Side-chain swaps in a minibinder against a DUF5615 domain-containing protein

The target, a DUF5615 domain-containing protein from Acidimicrobiia: MRWLLDEMLPPATAAELRNLGHDATTVVETGLGGSDDAAVYEAAREHGRVIVTEDFADYAALAAHSQAADEQPATIVFVRKQCHPRGSALGPALARQLHTWAVDNAVPYPGVHWP

The starting binder, 63 residues long: SRQALIDERDGLREQMQQLRDFIKDYRESPEAGSRSVQKLIQFLQNLHARLERELRRVIRALQ

A model of the two together, with the target as the first chain:
């Protein structure tokens, strides 16, 4: 699956997703570090990447605005770090969760998901 | 674990409150009668319903 991880997620999550065979990148690695959520959202829509973020409010609103404009929303997966181990285990745990979800959802519908 | 379920419950409740706040703001806007705003509200309401089903599952698991 082609992923775009928001900059608040551990870099190890993207690295582990790559080890699991995914095309994973981060907002920082694509040169969008510090960009607002709208720019990240639009880049993901244009390049067919699934966004991974904890920022539910802003991305849910962006998806709603796409739907209201009769545009296909980006595909977004919301995660909660607090549901996973702390410290260095967090990145790999998130990657495992996302991998399992992607196996079960190989062609996810556009819009909002939870893994 | 029970703590993971508690954290999920609290996270779902927070997300649902954020959606209710958005819906309220759009319903109170000058454009509330427009087709675009009604579609946006419907999207947020459908999302809220999905979260509510998940919240009920989590609450049952905590009982």
């Amino acid at each position: 699956m082609r992923w775009l991880l928001d900059e608040m997620l551990p870099p190890a999550t993207a690295a582990e997703l790559r080890n699991l065979g995914h095309d994973a990148t981060t907002v920082v690695e694509t040169g969008l570090g510090g960009s607002d959520d709208a720019a990240v959202y639009e880049a993901a829509r244009e390049h067919g990447r699934v966004i991974v973020t904890e920022d539910f409010a802003d991305y849910a609103a962006l998806a709603a605005h796409s739907q209201a404009a009769d545009e296909q929303p980006a595909t977004i997966v919301f995660v909660r770090k607090q549901c996973h181990p702390r410290g260095s285990a967090l990145g790999p745990a998130l990657a495992r969760q996302l991998h399992t979800w992607a196996v079960d959802n190989a062609v996810p519908y556009p819009g909002v998901h939870w893994p | 674990s029970r703590q993971a379920l508690i954290d999920e419950r609290d996270g779902l409740r927070e997300q649902m409150q954020q959606l209710r706040d958005f819906i309220k703001d759009y319903r109170e806007s000058p454009e509330a009668g427009s087709r675009s705003v009604q579609k946006l509200i419907q999207f947020l309401q459908n999302l809220h319903a999905r979260l509510e089903r998940e919240l009920r599952r989590v609450i049952r698991a905590l009982q």

The site on the target had two parts. A helical stretch carried F56, H65 and Q67 among many alanines, while loops supplied larger or more polar residues, including D70, R80, Q82, Y109, V112 and W114. Every structure here, and every gain, loss or tie, was estimated by computation and not measured. Each mutant was compared with its parent, the best design up to that point.

1. E8T+L19E in the binder was predicted to weaken binding to the target. Both swaps lay in helix 1, one removing a negative charge and the other putting one in place of a hydrophobic leucine. Neither parent nor mutant could be placed reliably on the target, so contacts could not explain the loss, and neither swap could be blamed alone.

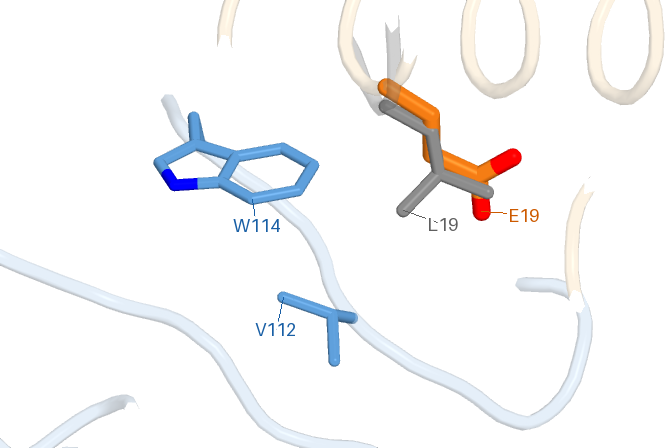
Binder swap L19E near target V112 and W114, with the parent laid onto the mutant's pose, the old side chain gray, the new one orange and target residues blue. These views use one predicted model apiece and draw its polar contacts as dashes; a bond that most other predictions lack is treated as absent in the text.

2. The modelled interaction of the G11P mutant kept about the strength of the parent's. Glycine and proline are both poor helix formers, so this helix 1 swap may have traded one awkward residue for another. The binder's placement remained uncertain, and the starting design stayed the parent.

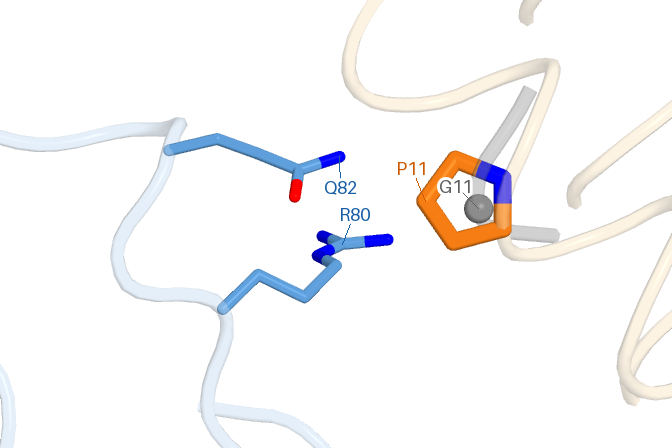
Binder swap G11P, shown with target R80 and Q82.

3. With S36Y, predicted binding went up sharply. Unlike its parent, the mutant had a well-defined position on the target, where Y36 of helix 2 hydrogen-bonded to target H65 and lay against H65, A68 and A69. A tyrosine ring can cover small alanine side chains while its hydroxyl finds a polar partner, which serine was probably too short to do. S36Y was carried forward.

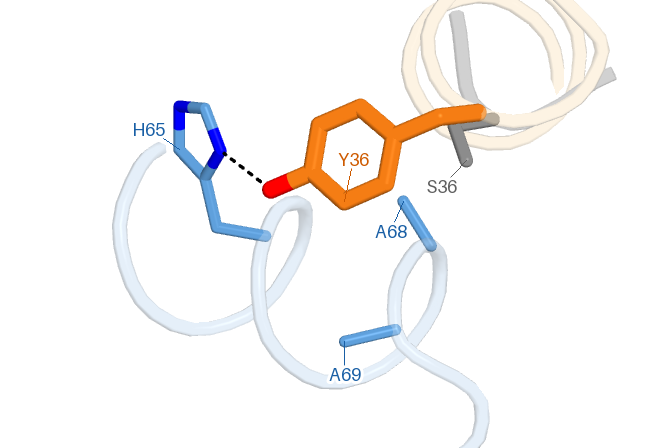
Binder swap S36Y, shown with target H65, A68 and A69.

4. R50W in the binder was predicted to weaken binding greatly. In the parent, R50 of helix 2 hydrogen-bonded to target Y109 and the backbone of V112, and rested against W114. The mutant no longer docked with any certainty. A rigid indole presumably could not replace a flexible chain ending in several hydrogen-bond donors.

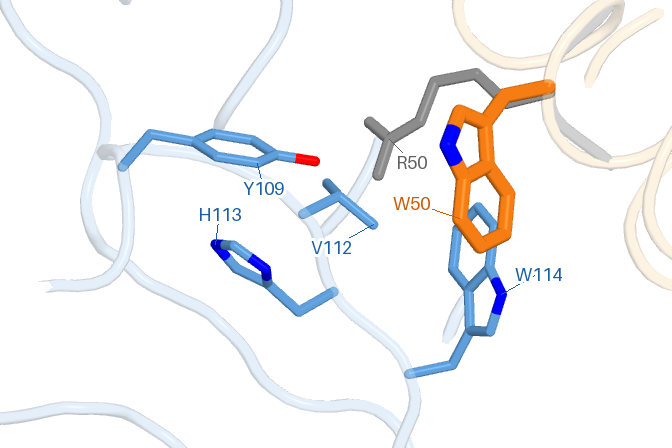
Binder swap R50W near target Y109, V112, H113 and W114, with the mutant laid onto the parent's pose.

5. The modelled interaction of the L40T mutant lost much of the parent's strength. Binder L40, one turn along helix 2 from Y36, had packed against target A64 and H65, whereas threonine only grazed those two and A68. The hydrogen bond from binder Y36 to target H65 also disappeared. This suggested that a short, polar side chain both underfilled the space and unsettled its neighbour.

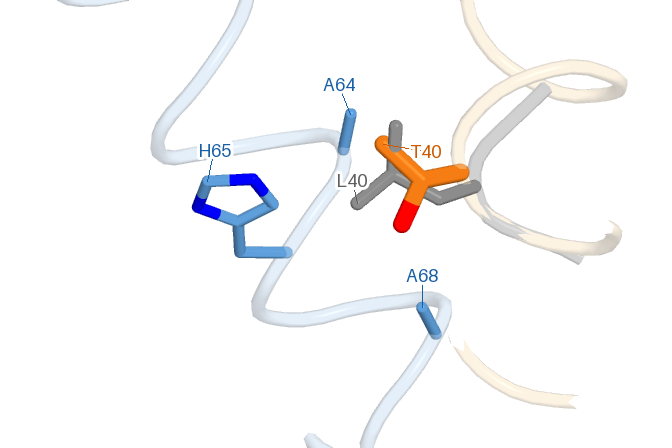
Binder swap L40T, shown with target A64, H65 and A68.

6. With L12P, predicted binding stayed about level. Proline in helix 1 pressed against target R80, which leucine had only brushed, and binder Q15 gained a hydrogen bond to target W114. However, binder D7 lost its packing with target Q82, as did binder L47 and L51 with target F56. The gains and losses may have cancelled, and the swap was not kept.

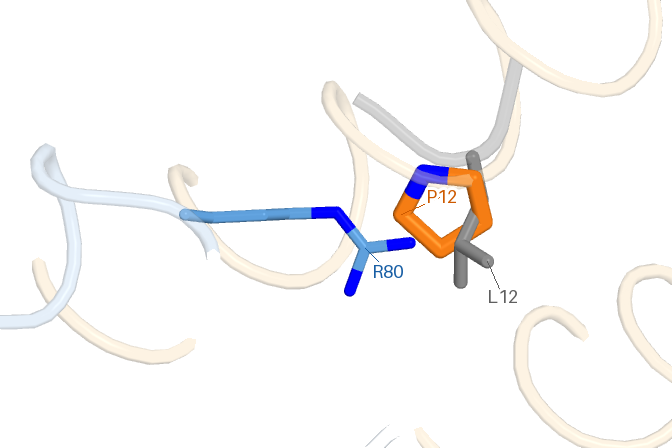
Binder swap L12P, shown with target R80.

7. D7N+E54M in the binder was predicted to strengthen binding. In helix 1, N7 kept the aspartate's contact with target Q82 and added a hydrogen bond to its backbone. In helix 2, M54 settled against target W114, which glutamate had hardly reached. Binder Q15 also gained a hydrogen bond to that tryptophan, while binder L47 came away from target F56. Both swaps made chemical sense, since an amide can donate a hydrogen bond and methionine suits an aromatic ring, but this mutant could not separate their effects. Both were carried forward.

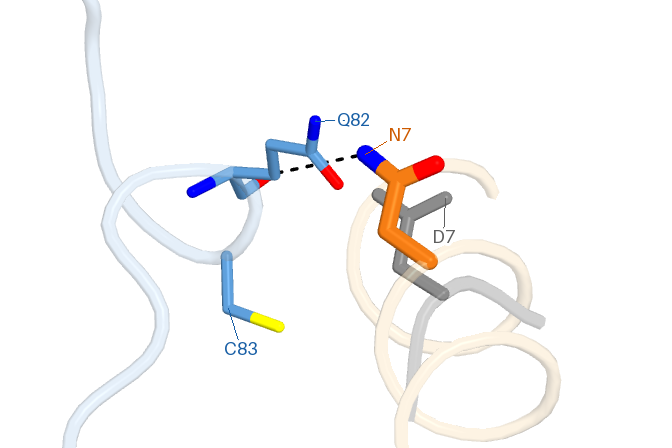
Binder swap D7N, shown with target Q82 and C83.

8. The modelled interaction of the R50L mutant lost strength against the parent. Leucine still lay against target W114 but could not make arginine's hydrogen bonds to target Y109 and the V112 backbone. Together with R50W, this implied that hydrophobic bulk was not enough here, and that the polar tip of R50 mattered.

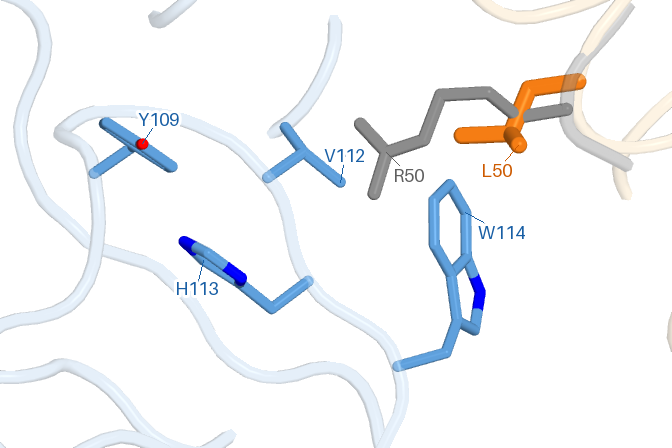
Binder swap R50L, shown with target Y109, V112, H113 and W114.

9. With L44F, predicted binding went up. Leucine at this helix 2 position had contacted only target A64, while phenylalanine spanned both A61 and A64. Alanines leave a helix surface low and open, so a broad ring probably covered more of that nonpolar patch. This mutant became the parent.

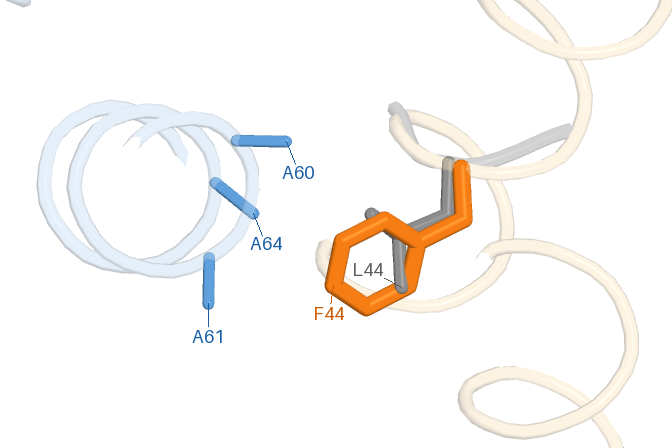
Binder swap L44F, shown with target A60, A61 and A64.

10. M54E in the binder was predicted to leave binding much as it was. Restoring glutamate reduced the contact with target W114 to a graze, and binder Q15 lost its hydrogen bond to that residue. Meanwhile, binder L47 and L51 closed onto target F56. Either that packing compensated, or methionine had contributed little to the gain from D7N+E54M. The parent kept M54.

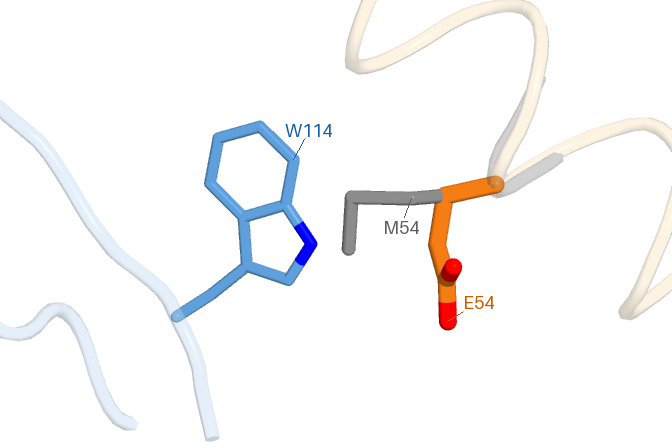
Binder swap M54E, shown with target W114.

11. The modelled interaction of the L19P+L51Q mutant was far weaker than the parent's. L19 in helix 1 had rested on target F56, and L51 in helix 2 on target W114, but the mutant had no dependable placement. Proline may have distorted its helix, and glutamine may have been too polar for its surroundings. With both changed at once, the loss could not be assigned to either.

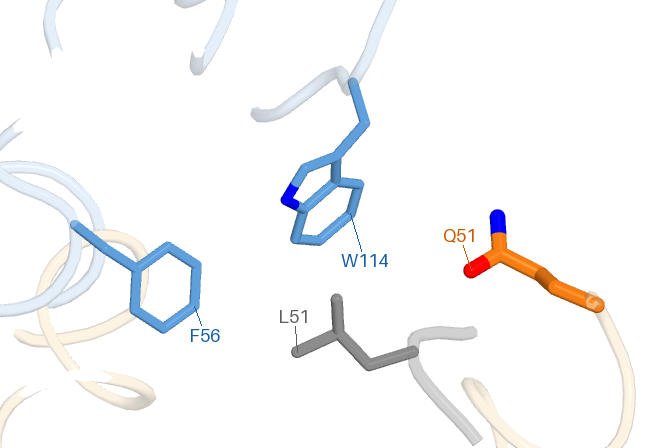
Binder swap L51Q near target F56 and W114, with the mutant laid onto the parent's pose.

12. With N7F, predicted binding hardly moved. Phenylalanine kept the contact with target Q82 but gave up the hydrogen bond to its backbone, so that bond appeared dispensable, or replaceable by a ring's packing. If position 7 had helped earlier, losing the aspartate's charge may have been the reason. N7 stayed in the parent.

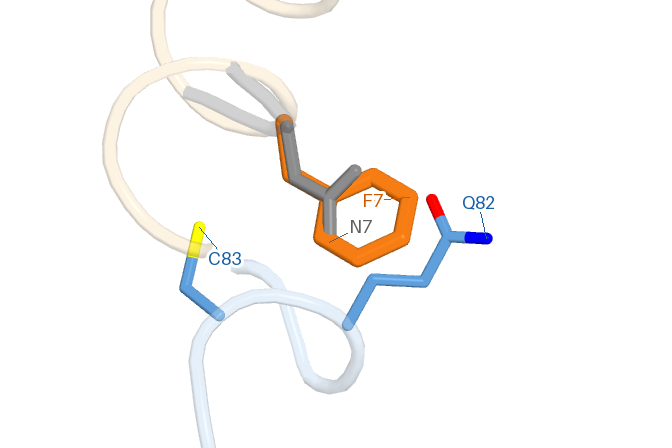
Binder swap N7F, shown with target Q82 and C83.

13. L40M in the binder was predicted to leave binding essentially unchanged. Methionine held on to target A64 and H65, though not to A68, which leucine also covered in this parent. Set beside L40T, the result suggested a need for a fairly long hydrophobic side chain, with some freedom in its shape. L40 was retained.

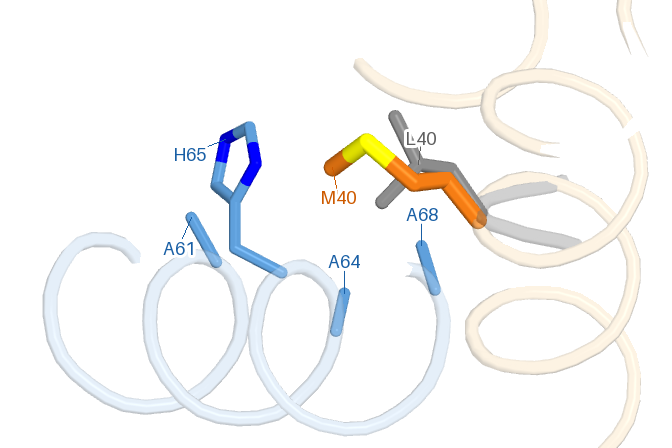
Binder swap L40M, shown with target A61, A64, H65 and A68.

14. The modelled interaction of the Q15E mutant roughly matched the parent's. Q15 in helix 1 had lain against target F56 and hydrogen-bonded to R80 and W114. Glutamate kept these partners and formed a salt bridge with R80. Packing also appeared between binder Q18 and target A57, and between binder L47 and L51 and target F56. The richer contacts did not explain the tie, although the cost of stripping water from a charged group may have offset them. The swap was not kept.

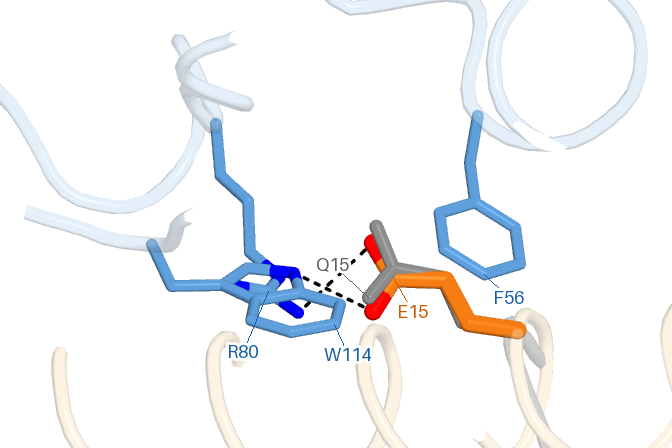
Binder swap Q15E, shown with target F56, R80 and W114.

15. With K39N, predicted binding stayed about where it was. Lysine in helix 2 had touched target A68 and formed a salt bridge with target D70, and asparagine kept only the A68 contact. Salt bridges open to water often contribute little, which may have been the case here. The parent kept K39.

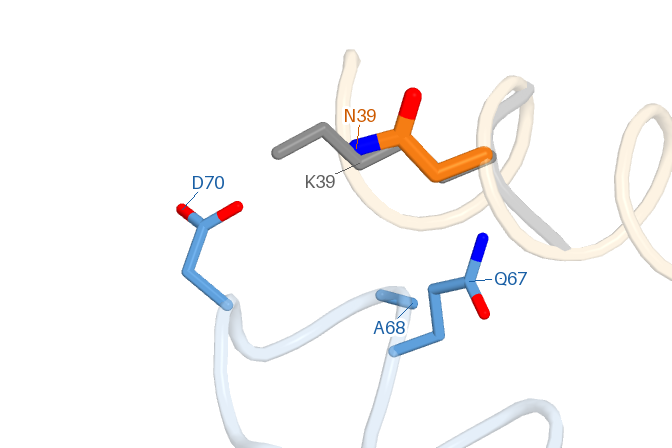
Binder swap K39N, shown with target Q67, A68 and D70.

16. L12I in the binder was predicted to make little difference to binding. Leucine packed against target R80 in this parent, while isoleucine only skimmed it. Since L12P had tightened the same contact without benefit, close packing here seemed to matter little. L12 remained.

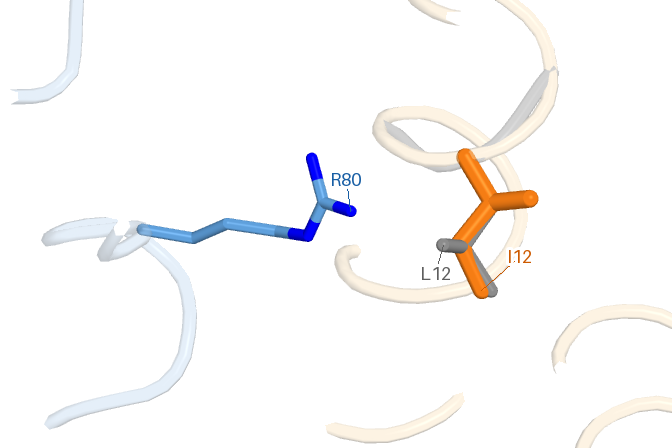
Binder swap L12I, shown with target R80.

17. The modelled interaction of the Q15Y mutant was weaker than the parent's. Tyrosine lay against target F56 and R80 and still hydrogen-bonded to R80, but the bond to target W114 was gone. Binder R50 also lost its packing with W114, although binder L47 and L51 gained contact with target F56. M54E had shed the same hydrogen bond without penalty, so a likelier cause was that the bulky ring disturbed the wider arrangement around W114. Q15 was retained.

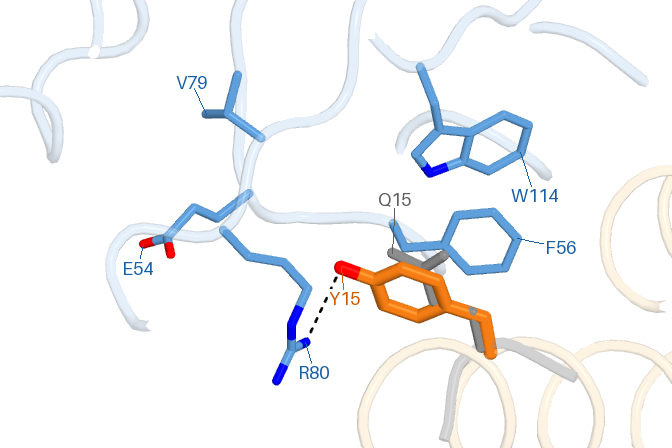
Binder swap Q15Y, shown with the target's E54, F56, V79, R80 and W114.

The best design of the series carried D7N+S36Y+L44F+E54M. It had a confidently modelled interface and was predicted to bind far better than the start.

Its sequence: SRQALINERDGLREQMQQLRDFIKDYRESPEAGSRYVQKLIQFFQNLHARLERMLRRVIRALQ

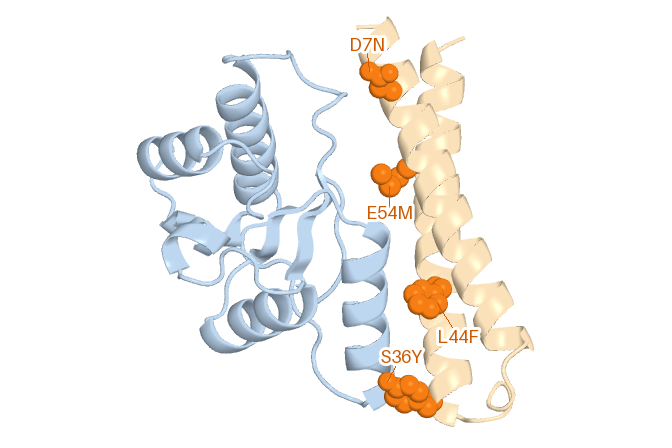
The whole final complex, with the target pale blue, the binder pale orange and the side chains that differ from the start as orange spheres.

Against the target's alanine-rich helix, the predictions favoured large hydrophobic and aromatic side chains. The binder did best with tyrosine at 36 to pair with target H65, leucine or methionine at 40, and phenylalanine at 44 to cover target A61 and A64. Binder F22, Y26 and F43 also met this helix, though they were never varied. At the target's loops, the predictions favoured arginine at binder position 50, hydrogen-bonded to target Y109 and the V112 backbone, and glutamine or glutamate at 15, linking target R80 and W114. Hydrophobic binder residues completed the interface, with L19 on target F56 and L47 and L51 on target W114, but none was tested alone.

Binder positions 12, 39 and 54 tolerated the single swaps tried, and position 7 did about as well with phenylalanine as with asparagine. The changes to avoid, by these predictions, were a short polar residue at 40, a hydrophobic replacement for R50, a bulky ring at 15, and the paired swaps that put a charge or proline at 19 alongside E8T or L51Q, respectively.